# Mutating a nanobody against a bacterial Ig domain-containing protein

The target was a bacterial Ig domain-containing protein from Microbacteriaceae, or possibly one domain of it.

Target sequence: MDAAEKAMRVFVQRDLPYDQWWKQLSPSLTPDGVYAFEYTDPRNVPASKVTGNGRVSAAPSATSITVLVPTDIGQYQVTLDRRVEDGTPPGPWLVDNMTPPGAD

Starting nanobody, numbered sequentially along the chain: QVQLQESGGGLVQAGGSLRLSCAVSGITIPADKMYWYRQAPGKQRELVAIISIGGTAYYADSAKGRFTISRDNTKNTVYLQMDNLKPEDTAVYYCNAFVNFVKYWGQGTQVTVSS

Predicted starting complex, target first:
């Protein structure tokens, strides 16, 4: 839950220079999240403000959840994964994807 | 409606080659990045290769030297040339496209490599 809101508050800071934006955002991302969002222009991010608290909308497995985070353009869909290895505690929740409202 | 359609999968003997294609329809701008992922039975999905709009490619270690990703921006199509195939390459191969902050997934195509 907190991981989704934290990532989204950084993601929507559209006025940050790319290097600052990426440095703040990338630690919150899974490797797939990094592959998706690296070298994208923060000025083109569709939302500009987080407007409330996120809520879990789906938990299809013990290692995957979806959180809806309200923004100035609607509910942003944030998917998070965590690593689970045999005999170890689960890893932190990391953001796999951030999808704007109304996307398929 | 954005749609991704993979093709070119099938059954091939070890040491053989296949060429996968994925056409993206329903987009008004070219994809920023296009990807191939694969998932073998009982395993987690893994990245195979990425290609940027400018043609710069990245490969996972398992693909280096044997697979080549390419794209045709006029057809919105990404390709994966797979050479010297091994039974370990057996998986469902998925294409993925990142367009205007949205990730799109294909349905997948089965690649089976027999020894």
């Amino acid at each position: 839950m907190d991981a989704a809101e934290k990532a989204m508050r950084v993601f929507v800071q559209r006025d940050l220079p790319y290097d600052q934006w990426w440095k703040q955002l990338s630690p919150s991302l899974t490797p797939d999240g990094v592959y998706a969002f690296e070298y994208t222009d923060p000025r083109n991010v569709p939302a500009s403000k987080v407007t409330g608290n996120g809520r879990v909308s789906a938990a299809p497995s013990a290692t995957s959840i979806t959180v809806l985070v309200p923004t100035d353009i609607g509910q942003y869909q944030v998917t998070l994964d965590r690593r689970v290895e045999d005999g170890t505690p689960p890893g932190p929740w990391l953001v796999d994807n951030m999808t704007p409202p109304g996307a398929d | 409606q954005v749609q991704l359609q993979e093709s070119g999968g099938g059954l091939v003997q070890a040491g053989g080659s296949l060429r996968l294609s994925c056409a993206v329809s329903g987009i008004t701008i070219p994809a920023d990045k296009m990807y191939w992922y694969r998932q073998a039975p009982g395993k987690q999905r893994e990245l195979v290769a990425i290609i940027s709009i400018g043609g710069t490619a990245y490969y996972a270690d398992s693909a280096k030297g044997r697979f080549t990703i390419s794209r045709d921006n006029t057809k919105n199509t990404v390709y994966l040339q797979m050479d010297n195939l091994k039974p370990e390459d057996t998986a469902v191969y998925y294409c993925n496209a990142f367009v205007n902050f949205v990730k799109y997934w294909g349905q997948g195509t089965q690649v089976t490599v027999s020894s």

All structures and effects on binding came from computed models of the complex, not from measurements.

## CDR2 and its surroundings

With the binder's Ser52 to Val applied, predicted binding was reduced. Neither side chain made steady contact with the target. Elsewhere, binder Lys33 gained a hydrogen bond to the backbone of target Tyr35, while binder Lys103 lost its packing against target Ala36 and Asn97, suggesting an indirect effect. The starting nanobody remained the parent sequence, the best design so far and the basis for the next mutant.

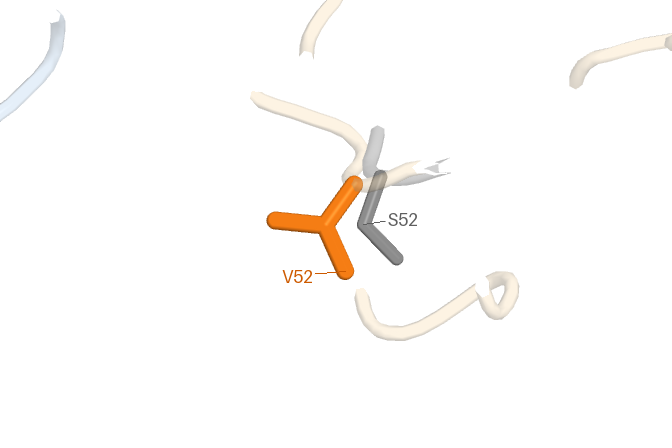
Ser52 to Val, with the old side chain gray and the new one orange; target residues, blue in close-ups, were too distant to draw here. These views use one predicted model apiece and draw its polar contacts as dashes; the description keeps to bonds found in a majority of the models.

With Ile50 to Arg and Ala57 to Pro in place in CDR2, modelled binding was stronger than for the parent sequence. Ile50 had rested against target Tyr35, whereas arginine hydrogen-bonded to that residue's backbone and formed a salt bridge with target Glu38. Binder Lys33 also gained packing on target Ala36 and a hydrogen bond to target Thr40. Position 57 had no steady contact either way. A long cationic side chain plausibly suited the nearby acid, but this mutant could not separate the two mutations. Both were carried forward.

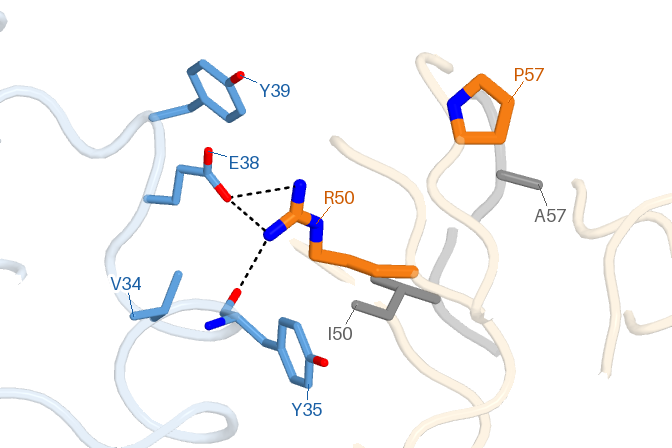
Ile50 to Arg and Ala57 to Pro, with target Val34, Tyr35, Glu38 and Tyr39.

## CDR1 and CDR3

After Asp32 to Asn in CDR1, the binder showed a large loss in predicted affinity. The aspartate had only grazed target Tyr39 and Thr40, yet the mutant could not be placed reliably on the target. Asparagine is similar in size but neutral, so charge may have mattered, although the contacts did not explain the loss.

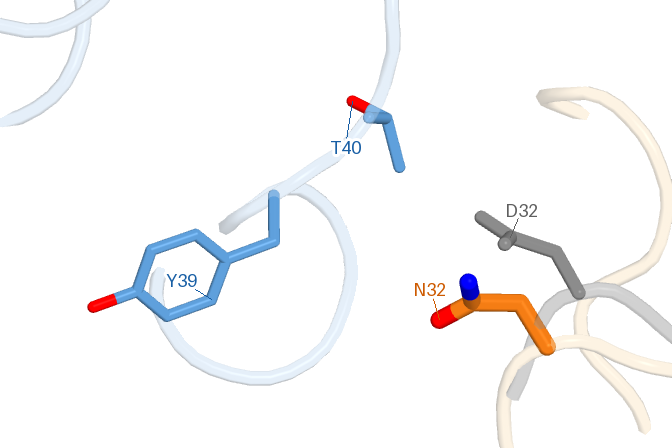
Binder Asp32 to Asn, with target Tyr39 and Thr40.

With Phe98 to Met applied in CDR3, binding was predicted to be roughly maintained. The ring had packed against target Ala36 and Phe37, while methionine kept only Ala36. A flexible hydrophobic side chain apparently sufficed, but the parent sequence retained Phe98.

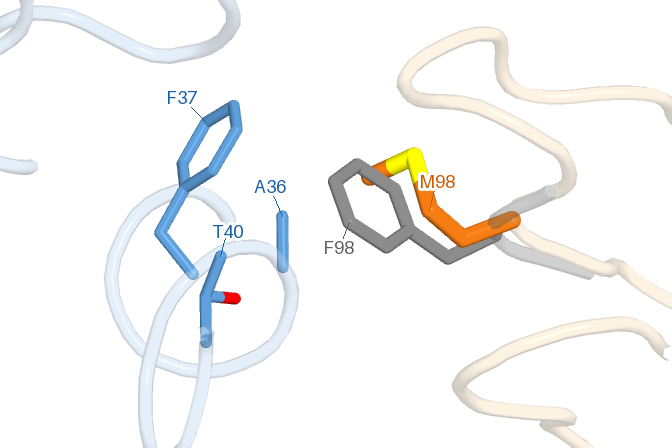
Phe98 to Met, with target Ala36, Phe37 and Thr40.

With Val102 to Pro in CDR3, computed binding was far weaker than for the parent sequence. Valine had lain against target Pro100 and Ala103, and the mutant had no dependable binding orientation. Proline restricts the backbone and lacks an amide hydrogen, so it may have distorted the loop.

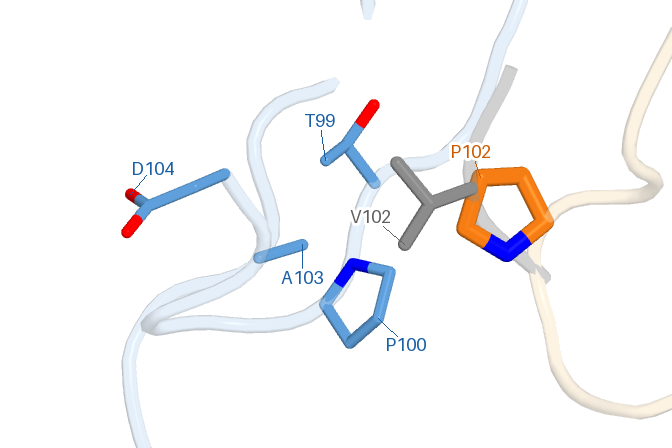
Val102 to Pro, with target Thr99, Pro100, Ala103 and Asp104.

After the binder's Asp32 to Tyr, expected affinity fell steeply. The light contact with target Tyr39 and Thr40 gave way to an uncertain complex. Both a small amide and a large ring had now failed here, suggesting a role for aspartate itself, perhaps in shaping CDR1.

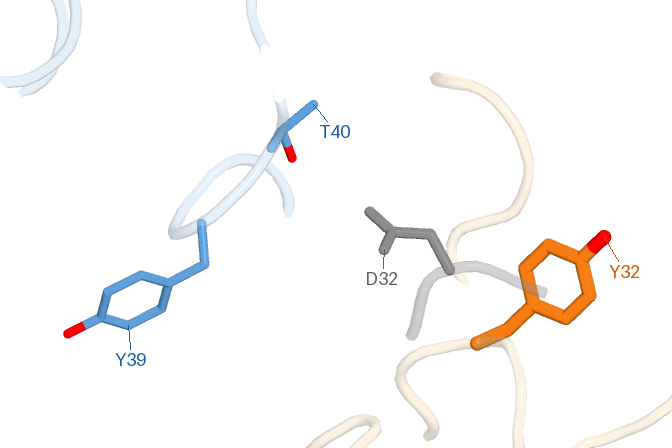
Binder Asp32 to Tyr, with target Tyr39 and Thr40.

With the binder's Phe98 to Trp applied, predicted binding was greatly reduced, and no convincing complex emerged. Since methionine had been tolerated, the space beside target Ala36 and Phe37 may have been too tight for the larger indole ring.

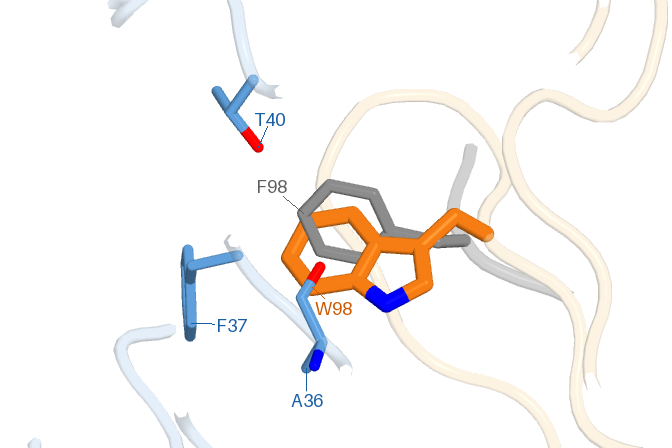
Phe98 to Trp, with target Ala36, Phe37 and Thr40.

## Around target Glu38

With the binder's Arg50 to Lys in place, modelled binding was weaker than for the parent sequence. Lysine only brushed target Tyr35 and Glu38, losing the backbone hydrogen bond and the salt bridge. Positive charge alone seemed insufficient: arginine reaches farther, and its guanidinium group can donate hydrogen bonds in several directions.

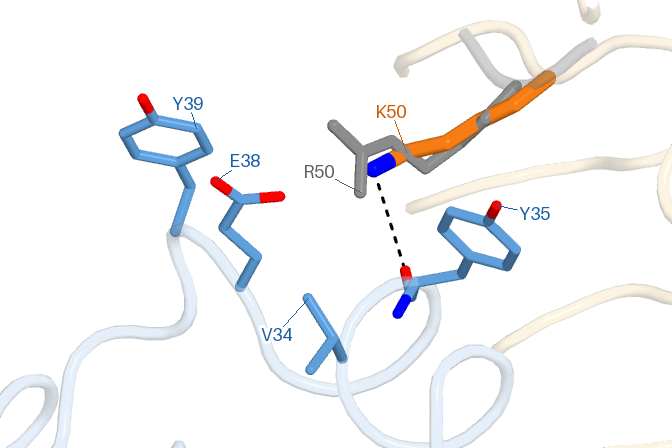
Arg50 to Lys, with target Val34, Tyr35, Glu38 and Tyr39.

After Lys33 to Asn in CDR1, the binder suffered a large loss in computed affinity. Lysine had hydrogen-bonded to target Thr40 and the backbone of target Ala36 and Glu38, while also packing against Ala36. The mutant's placement was unresolved, probably because a short, neutral side chain could not reach the same acceptors.

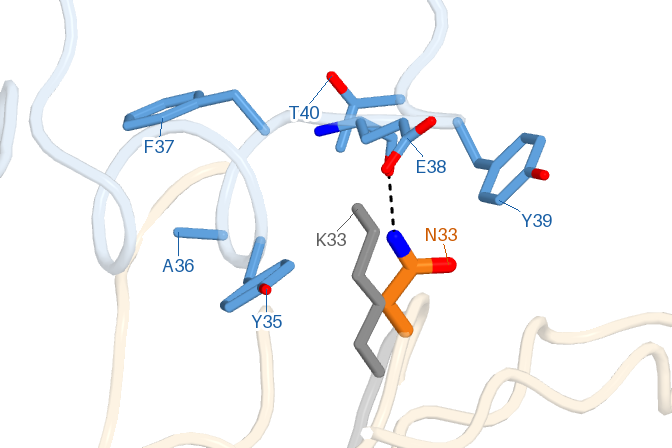
Lys33 to Asn, with target residues Tyr35 through Thr40.

With the binder's Asp32 to Tyr and Arg50 to Gln applied together, predicted binding was sharply reduced, leaving no trustworthy orientation. Neutral glutamine could not replace the salt bridge to target Glu38. However, Asp32 to Tyr had been very damaging alone, so the glutamine's own cost remained unknown.

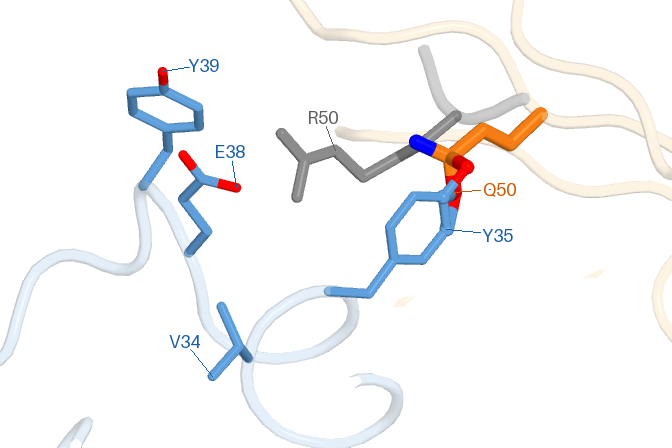
Arg50 to Gln, with target Val34, Tyr35, Glu38 and Tyr39.

## The tip of CDR3

With the binder's Phe101 to Ser and Lys103 to Thr in place, expected binding was far weaker than for the parent sequence. Phe101 had nestled among target Phe11, Phe37, Thr40, Asn44, Val45 and Pro46, and Lys103 had lain against target Ala36 and Asn97. The mutant could not be positioned with confidence. Small polar side chains presumably gave up much of this packing, though neither mutation was tested alone.

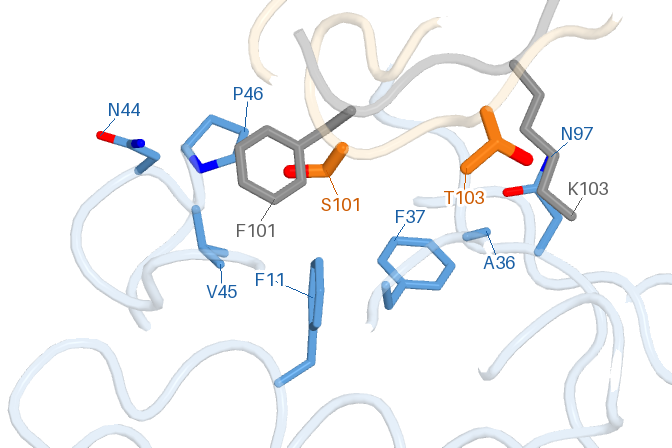
Phe101 to Ser and Lys103 to Thr, with target Phe11, Ala36, Phe37, Asn44, Val45, Pro46 and Asn97.

## Along target Tyr35 to Tyr39

After Ser52 to Val was tried again in CDR2, the binder showed a gain in predicted affinity. Serine had made no steady contact, whereas valine lightly touched target Tyr39, and binder Arg50 now packed on that tyrosine too. The same mutation had hurt the starting nanobody, so its value apparently depended on Arg50, Pro57 or both. Val52 joined the parent sequence.

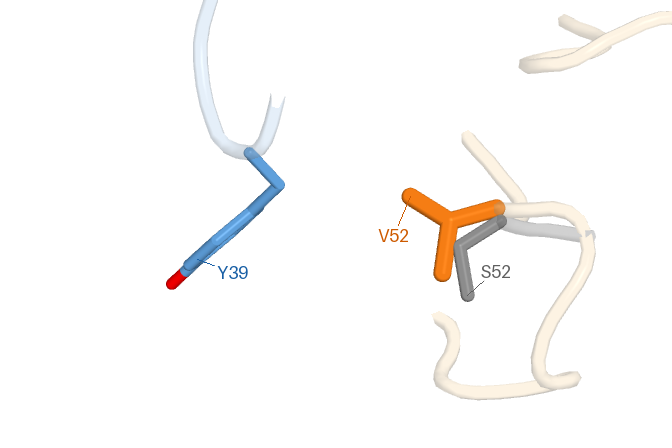
Ser52 to Val, with target Tyr39.

With Thr56 to Ile applied in CDR2, modelled binding was essentially maintained. Neither residue steadily engaged the target, so the added hydrophobic surface probably had nothing to cover. Thr56 stayed.

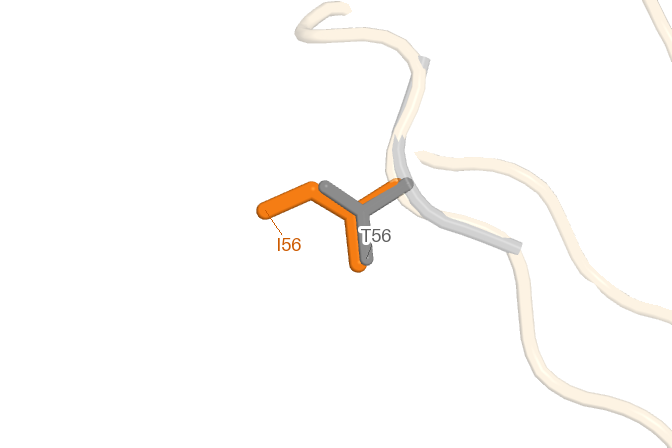
Thr56 to Ile, with no target residue near enough to draw.

With the binder's Arg50 to Ile and Phe98 to Arg in place, computed binding was far weaker than for the parent sequence, and the complex was ill-defined. The first mutation removed the side chain that engaged target Tyr35, Glu38 and Tyr39. The second put a charge where a ring had met nonpolar target Ala36 and Phe37. Either or both could have been responsible.

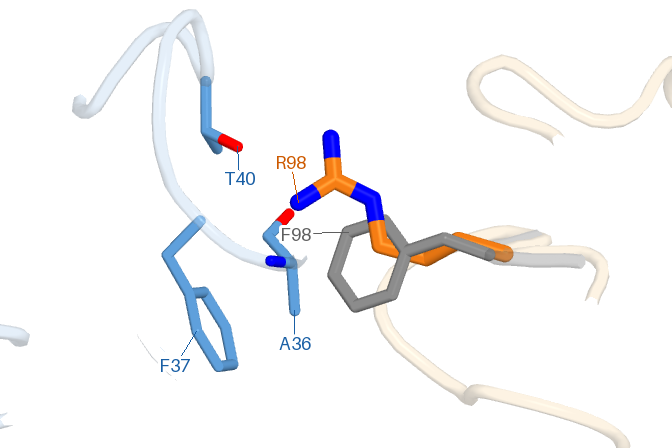
Phe98 to Arg, with the mutant laid onto the earlier design's pose beside target Ala36, Phe37 and Thr40.

After Pro57 to Ile in CDR2, predicted affinity rose above that of the parent sequence. Neither side chain had a steady target contact, but binder Val52 and Thr56 now packed against target Tyr39. Replacing proline may have let the loop settle closer to that ring. Ile57 was carried forward.

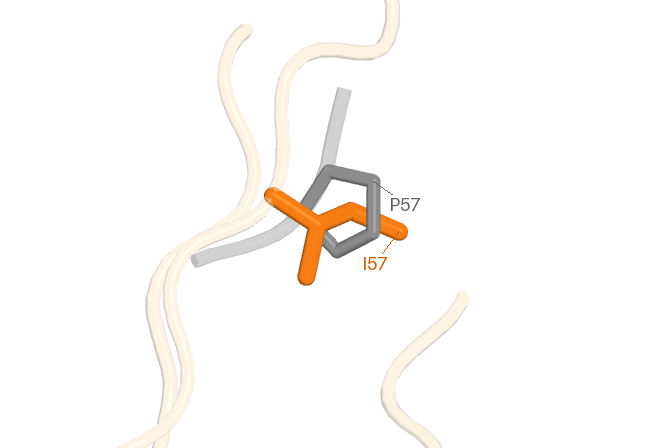
Pro57 to Ile, with no target residue near enough to draw.

With the binder's Thr56 to Ile applied to this new parent sequence, expected binding was again about unchanged. This time both side chains packed against target Tyr39. Both are branched at the beta carbon, and threonine apparently offered enough surface already. It was retained.

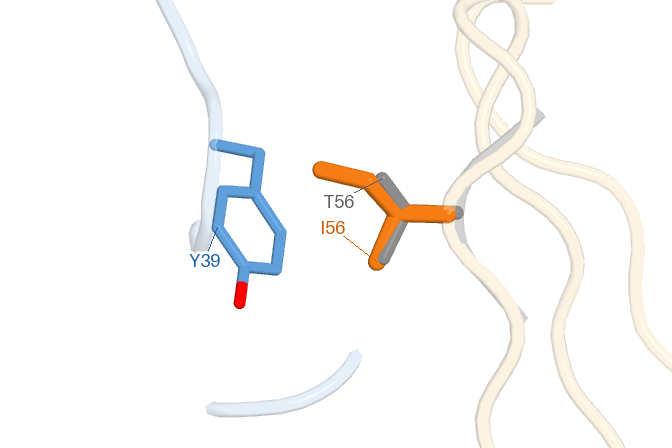
Thr56 to Ile, with target Tyr39.

## The target's C-terminal loop

With Val102 to Glu in CDR3, predicted binding was far weaker than for the parent sequence. Valine's packing on target Pro100 and Ala103 gave way to glancing contact with target Thr99 and Pro100, and binder framework Tyr37 stopped packing against target Asp32. A carboxylate probably suited this nonpolar patch poorly, and Val102 was kept.

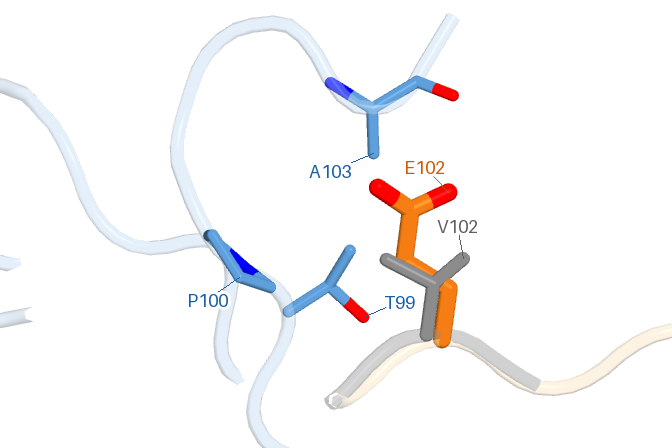
Val102 to Glu, with target Thr99, Pro100 and Ala103.

## The whole interface

The best design carried Ile50 to Arg, Ser52 to Val and Ala57 to Ile. It had a confidently modelled interface and was predicted to bind far better than the starting nanobody.

Final sequence: QVQLQESGGGLVQAGGSLRLSCAVSGITIPADKMYWYRQAPGKQRELVARIVIGGTIYYADSAKGRFTISRDNTKNTVYLQMDNLKPEDTAVYYCNAFVNFVKYWGQGTQVTVSS

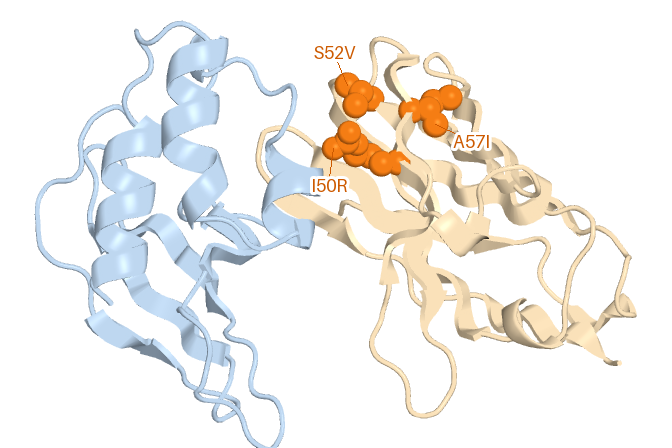
The final complex, with the target pale blue, the binder pale orange and side chains that differ from the start as orange spheres.

The predictions favored long, cationic hydrogen-bond donors around target Tyr35 to Thr40: binder Lys33 for the backbone and Thr40, and binder Arg50 for the backbone and Glu38. Beside Arg50, they favored Val52 against target Tyr39, accepted threonine or isoleucine at 56, and preferred isoleucine to proline at 57. Binder Tyr35, Leu47 and Tyr58 surrounded target Tyr35, and binder Tyr37 hydrogen-bonded to target Asp32, though none of these was varied.

In CDR3, the models favored nonpolar packing from phenylalanine or methionine at 98 and valine at 102, along with keeping the Phe101 and Lys103 pair. They disfavored tryptophan at 98, proline or glutamate at 102, shorter replacements for Lys33 or Arg50, and asparagine or tyrosine in place of binder Asp32, despite its slight contact with the target.